Student: The target is ribosome-binding factor A, a bacterial protein that helps the small ribosomal subunit mature.

Its sequence is MKNNPRISRINDEILKELSQIIRGELKDPRIGSMTSVVRAETTPDLKYCKVYVSVLGNDEEKNSVMQGLKNATGFIRRLVAQRVNLRITPEFTFKLDESAEYAIHMEQLLRKISKDLKEKEANEGEE

The starting minibinder is SREIRREIRRYLRIAERLMRNREEAIDRYERGGLDNPEILERLRAIYRLYANARRQFIRLLSQ

Backbone model:
């Protein structure tokens, strides 16, 4: 359910700490200047947390940042474990946020559906 | 057709979910004092893209 206030609060706490860590506590300062944390999805058993990040830059720079985050996952988890009061600290997986690309896909689909509906109406009217 | 209307409703639900995710992220950044205008601008731009898609899906369903 979208209505688990405990998990929602945990996600908020995790996101706050991840934003701080990524912004200024990683060895590679370029990651912090290019990356923002968008949302987190923590499983109810607290074992896993998927973190979506928005990365500035071209595809090469995005791939470099994502590899840097993957390499830093253990360090990030250790810091979260120290700062967020959880029984279990989840394993983090970082995902690139590609919602803008998906929105473009939706607009393209809308145009196709609208075109198909207009063509059907025109053909029926010509009978 | 019923198949087309079903797909429109599916995409409508997806757009609404993605809009809510962006609203929650914007709230977190504004409340948390992370005042990076570029981050907020990007989140709001994506929200508007899905809001536009949502309006168009609703219009198609009313036809």
């Amino acid at each position: 359910m979208k209505n688990n206030p405990r998990i929602s609060r945990i996600n908020d706490e995790i996101l706050k700490e991840l934003s701080q860590i990524i912004r200024g506590e990683l060895k590679d300062p370029r990651i912090g200047s290019m990356t923002s944390v968008v949302r987190a999805e923590t499983t109810p058993d607290l074992k896993y947390c998927k973190v979506y990040v928005s990365v500035l830059g071209n595809d090469e720079e995005k791939n470099s940042v994502m590899q840097g985050l993957k390499n830093a996952t253990g360090f990030i988890r250790r810091l979260v474990a120290q700062r967020v009061n959880l029984r279990i600290t989840p394993e983090f997986t970082f995902k690139l946020d590609e919602s803008a690309e998906y929105a473009i896909h939706m607009e393209q689909l809308l145009r196709k559906i609208s075109k198909d509906l207009k063509e059907k109406e025109a053909n029926e009217g010509e009978e | 057709s019923r198949e087309i209307r079903r797909e429109i409703r599916r995409y409508l639900r997806i757009a609404e979910r993605l809009m809510r995710n962006r609203e929650e992220a914007i709230d977190r950044y504004e409340r948390g004092g992370l005042d990076n205008p570029e981050i907020l601008e990007r989140l709001r731009a994506i929200y508007r893209l899905y809001a536009n898609a949502r309006r168009q899906f609703i219009r198609l369903l009313s036809q």

Where do they meet?

Tutor: The binder's two helices lie against a target helix running from S99 past L117, and against strand residues including S36, V38 and S54. All structures and binding effects here are computed, and would need experiments to confirm them. Each variant is compared with the reference, the best design so far.

Student: The first mutation is L to V at binder position 43, where leucine rests against the target's V38. How does predicted affinity change?

Tutor: It falls. The variant has no reliable pose, but the shorter valine may reach the strand less well.

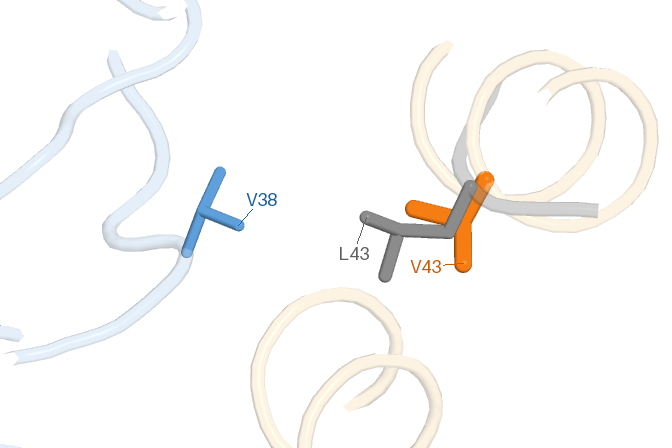
L to V at position 43, overlaid on the reference pose near V38, with the old side chain gray, the new one orange and target residues blue. Dashes in these pictures mark polar contacts in a single prediction; only those that persist from model to model count as bonds in the text.

Student: Take I to R at position 4 with I to M at position 39. These isoleucines touch the target's L117 and S36, respectively. Keep or toss?

Tutor: Either; predicted binding is about the same, so the reference stays. R4 still meets L117, and M39 touches the target's T35 as well as S36, while the binder's N52 loses its hydrogen bond to E107. Both long side chains may be adequate substitutes, or their effects may cancel.

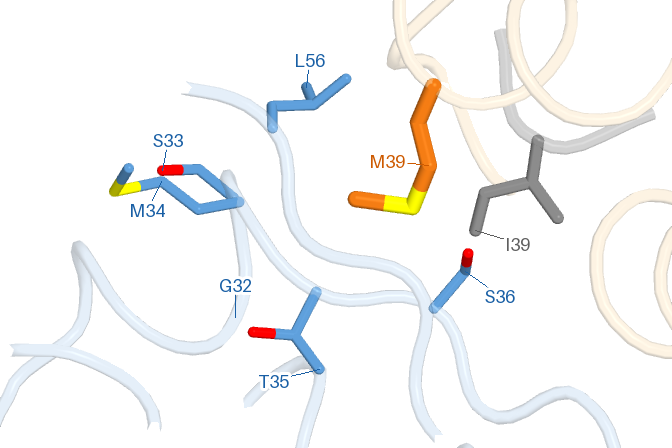
I to M at position 39, with target residues including M34, T35, S36 and L56.

Student: The binder's I46 only grazes the target's S99 and A100. Should I to L at position 46 go into affinity maturation?

Tutor: No; it is predicted to undermine binding, and its placement is uncertain. The two residues are the same size, so branching may matter, but such faint contacts don't explain the loss.

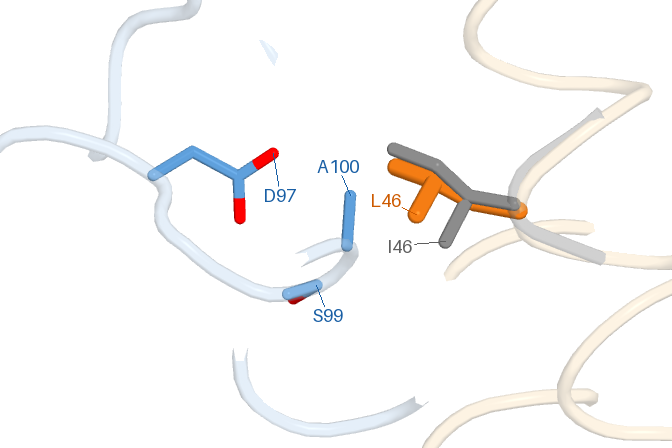
I to L at position 46, overlaid on the reference pose near the target's D97, S99 and A100.

Student: The binder's R28 lies against the target's L15 and hydrogen-bonds to the backbone of V38. What does R to K at position 28 do?

Tutor: Predicted affinity drops, with no dependable pose. Lysine keeps the charge, so arginine's longer reach and flat, hydrogen-bonding tip are probably what suit this spot.

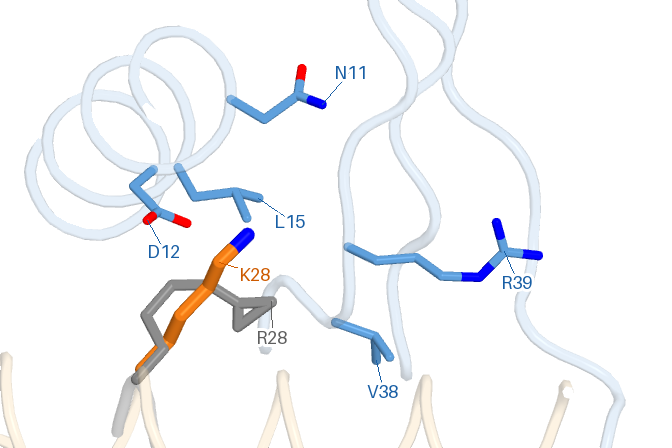
R to K at position 28, overlaid on the reference pose near the target's L15, V38 and R39.

Student: Keep or toss F to Y at position 57? The phenylalanine sits against the target's M106 and L110.

Tutor: Toss; modelled binding worsens. The new contacts are uncertain, but a hydroxyl could be costly beside greasy side chains that offer it no good partner.

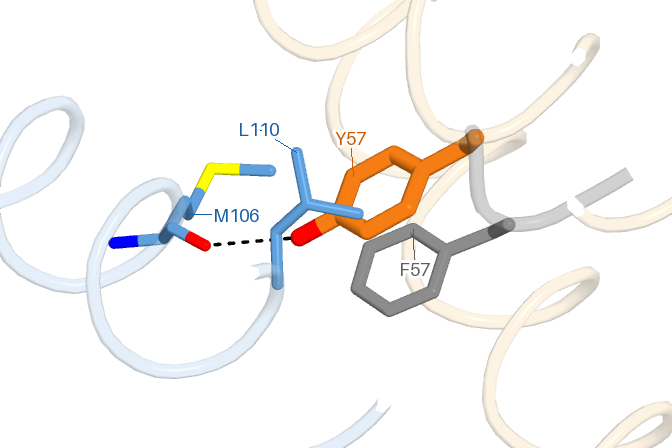
F to Y at position 57, with the target's M106 and L110.

Student: The binder's N52 hydrogen-bonds to the target's E107. Is N to H at position 52 worth carrying into maturation?

Tutor: No; it is expected to weaken binding, and no clear pose emerges. The bulkier ring may fit poorly. Losing the hydrogen bond is a doubtful explanation, since the earlier double variant loses it with no evident cost.

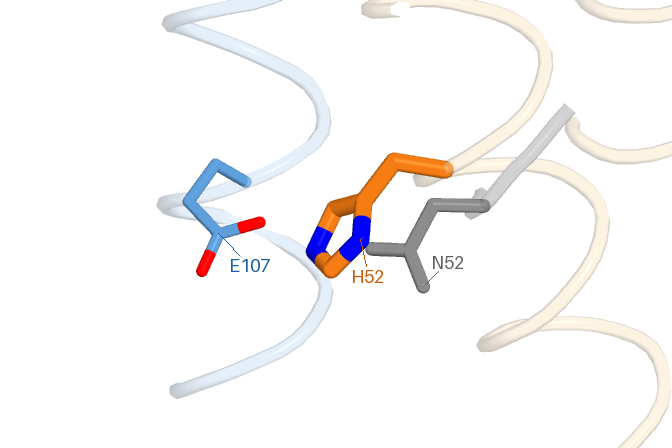
N to H at position 52, with the target's E107.

Student: The binder's Y50 contacts the target's S99, Y102, A103 and M106, and hydrogen-bonds to the backbone of S99 and A103. Describe the effect of Y to K at position 50.

Tutor: Predicted affinity declines, and the pose is unresolved. Lysine probably cannot replace the ring's broad surface, and it brings a charge into a largely nonpolar patch.

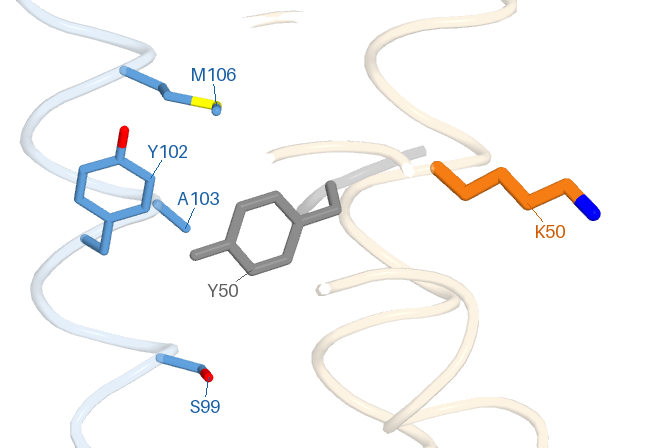
Y to K at position 50, overlaid on the reference pose near the target's S99, Y102, A103 and M106.

Student: What about A to V at position 15, where alanine just brushes the target's M106? Keep or toss?

Tutor: Toss; computed binding is weaker, with no trustworthy pose. There may be too little room for valine, which also favors helices less than alanine does.

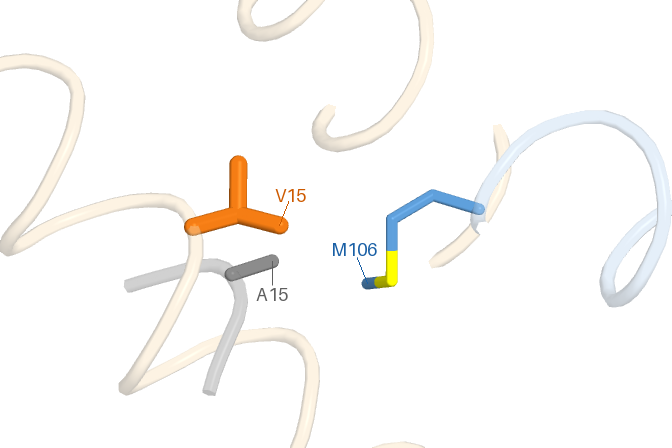
A to V at position 15, with the target's M106.

Student: Back to the light contact with the target's S99 and A100. Should I to F at position 46 go forward?

Tutor: No; it is predicted to hurt binding, and its position is unsettled. With leucine also faring worse, this space may suit isoleucine's particular shape.

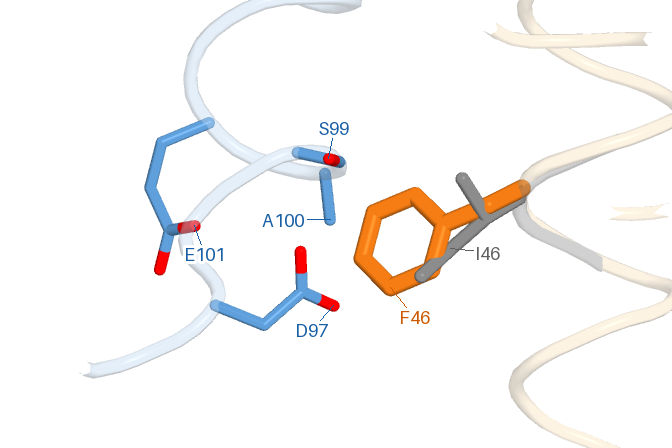
I to F at position 46, overlaid on the reference pose near the target's D97, S99, A100 and E101.

Student: How does affinity respond to Y to W at position 50, replacing the tyrosine that lies along the target's S99, Y102, A103 and M106?

Tutor: It falls in the prediction, again without a firm pose. Being aromatic seems insufficient; the double ring may be too large.

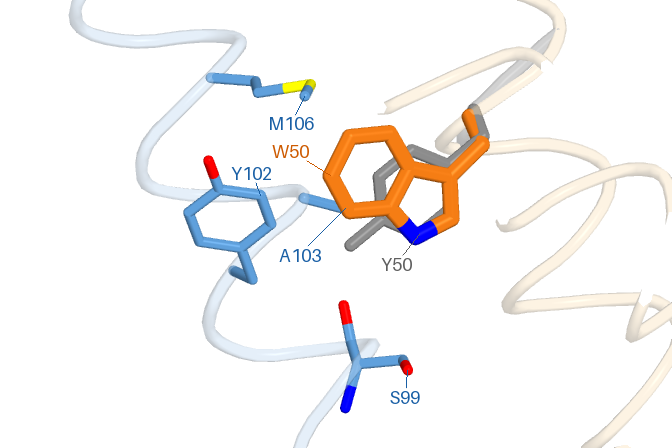
Y to W at position 50, overlaid on the reference pose near the target's S99, Y102, A103 and M106.

Student: Now pair R to I at position 22 with R to K at position 42. R22 forms a salt bridge with the target's D97 and a hydrogen bond to S99. R42 hydrogen-bonds to S54 and sits near the target's K62, also positive. Keep or toss?

Tutor: Toss; predicted binding suffers, and the pose is unreliable. Isoleucine cannot make R22's polar bonds, and lysine retains the charge near K62, but neither mutation can be singled out.

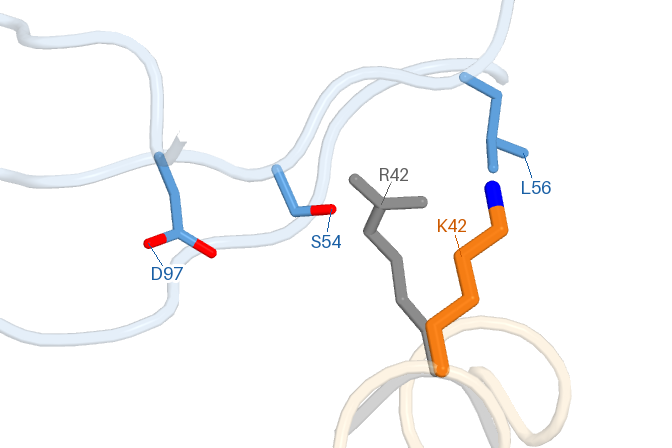
R to K at position 42, overlaid on the reference pose near the target's S54, L56 and D97.

Student: The binder's L49 touches the target's A103. Does L to R at position 49 belong in the maturation round?

Tutor: Yes; it is predicted to boost binding, and this variant becomes the reference. R49 keeps the A103 contact and forms a salt bridge with E107, while the binder's N52 gives up its bond to that glutamate. Arginine's stem probably does leucine's job while its tip gives E107 a charged partner.

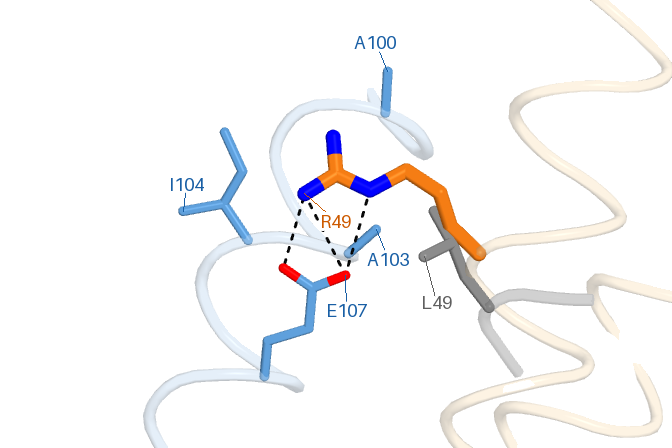
L to R at position 49, with the target's A100, A103, I104 and E107.

Student: Consider R to M at position 22 with Q to E at position 56. R22 now touches the target's V38 besides bonding to D97 and S99, and Q56 lies against L110. What happens to predicted affinity?

Tutor: It falls sharply, and no credible pose remains. Methionine cannot form the salt bridge, and glutamate puts a charge beside a leucine. Either or both could be responsible.

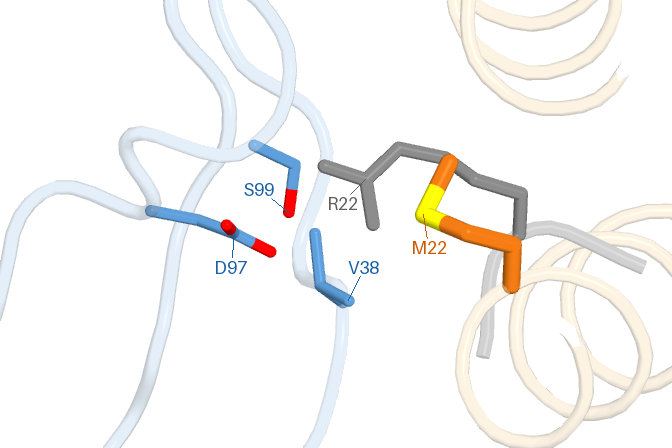
R to M at position 22, with the target's V38, D97 and S99.

Student: Keep or toss R to H at position 42? The arginine hydrogen-bonds to the target's S54 and touches L56, with K62 nearby.

Tutor: Keep; modelled binding improves, making this the reference. H42 preserves the S54 and L56 contacts and, being mostly neutral, probably relieves repulsion from K62. Other contacts shift too: the binder's I46 settles against S99, and its Y29 leaves the target's S19 and V37 for a backbone hydrogen bond with R23.

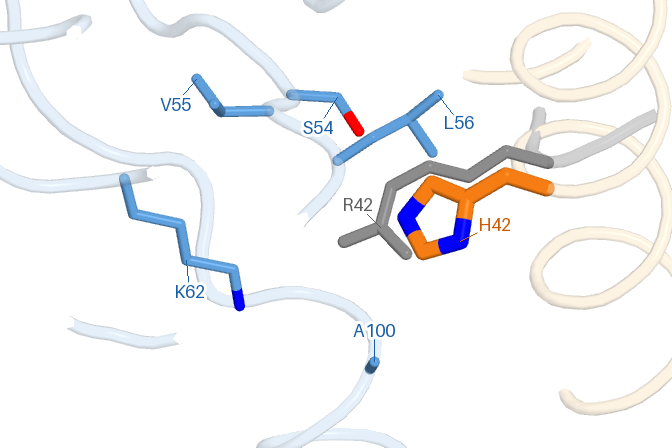
R to H at position 42, with target residues including S54, L56 and K62.

Student: Take L to F at position 43 with Y to F at position 50. L43 now only skims the target's S36 and S54, while Y50 retains its backbone hydrogen bonds and its contacts from S99 to M106. Should the pair go into maturation?

Tutor: Yes; it is expected to strengthen binding and becomes the reference. F43 reaches V38 and S54. F50 loses the hydrogen bonds but still lies against S99, Y102, A103 and M106. The binder's N21 and A25 also gain contact with the target's R39 and V38, while Y29 leaves R23. Fuller packing on the strand may help, and the hydroxyl looks dispensable, but the credit belongs to the pair.

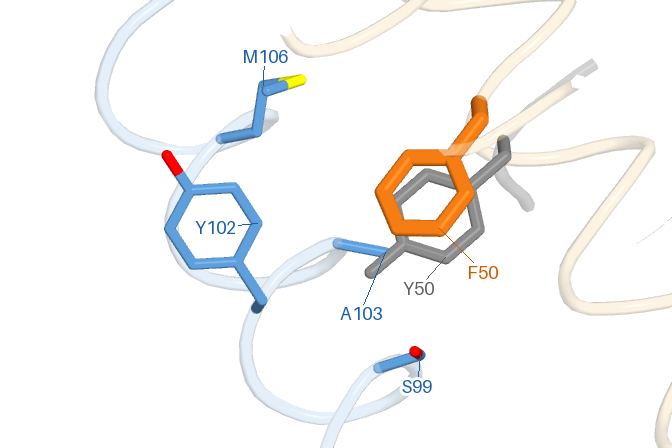
Y to F at position 50, with the target's S99, Y102, A103 and M106.

Student: What follows from R to M at position 22 with G to L at position 32? R22 bonds to the target's D97 and S99, and G32, in the binder's loop, hardly reaches the target's R23.

Tutor: Predicted affinity decreases, so the reference stands. M22 has only a faint contact with S99. L32 meets the target's D12, which also gains a salt bridge from the binder's R31, but N21 and A25 lose their strand contacts. Losing the D97 bridge plausibly outweighs the gains, though replacing a flexible loop glycine could also cost something.

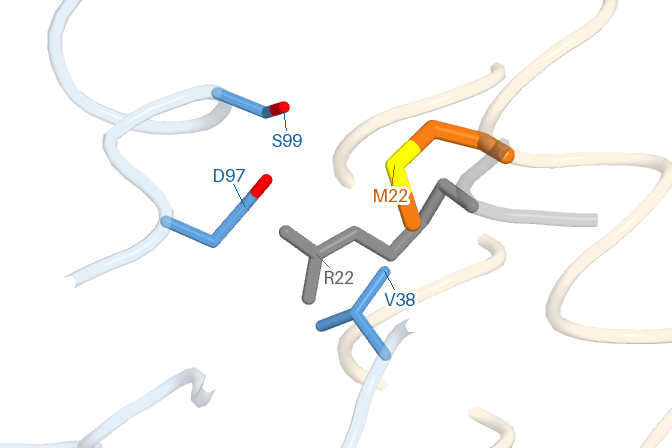
R to M at position 22, with the target's V38, D97 and S99.

Student: Which design comes out best overall?

Tutor: The one with R to H at position 42, L to F at position 43, L to R at position 49 and Y to F at position 50. Its predicted binding is far better than the start's, and its modelled interface is confident.

Its sequence is SREIRREIRRYLRIAERLMRNREEAIDRYERGGLDNPEILEHFRAIYRRFANARRQFIRLLSQ

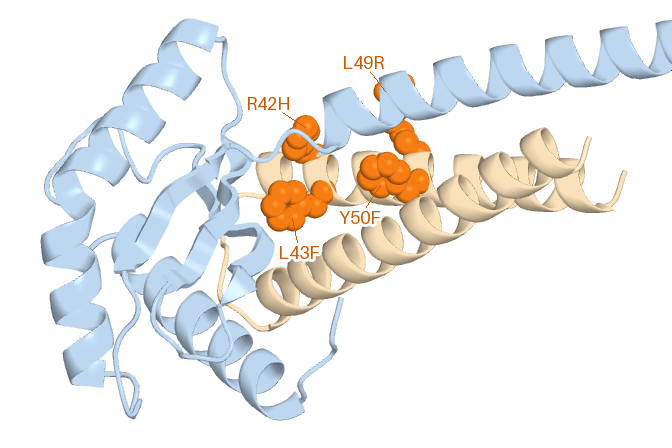
The final complex, with the target pale blue, the binder pale orange and side chains that differ from the start as orange spheres.

Student: What does this target want from a binder?

Tutor: The predictions favor nonpolar cover along the target's helix from Y102 to L117, supplied by binder residues including I4, I8, I14, L18, F50 and F57. They favor small A15 beside M106, isoleucine at 46 beside S99 and A100, and, paired with F50, phenylalanine at 43 against V38 and S54.

Arginine suits position 28, at the V38 backbone, and position 49, beside E107. It probably suits position 22 too, beside D97, although every replacement there comes with another mutation. Near the target's K62, histidine at 42 is preferred to arginine.

The predictions disfavor valine at 15 or 43, lysine at 28, leucine or phenylalanine at 46, lysine or tryptophan at 50, histidine at 52 and tyrosine at 57. Shape seems to matter enough here that even a conservative substitution deserves caution.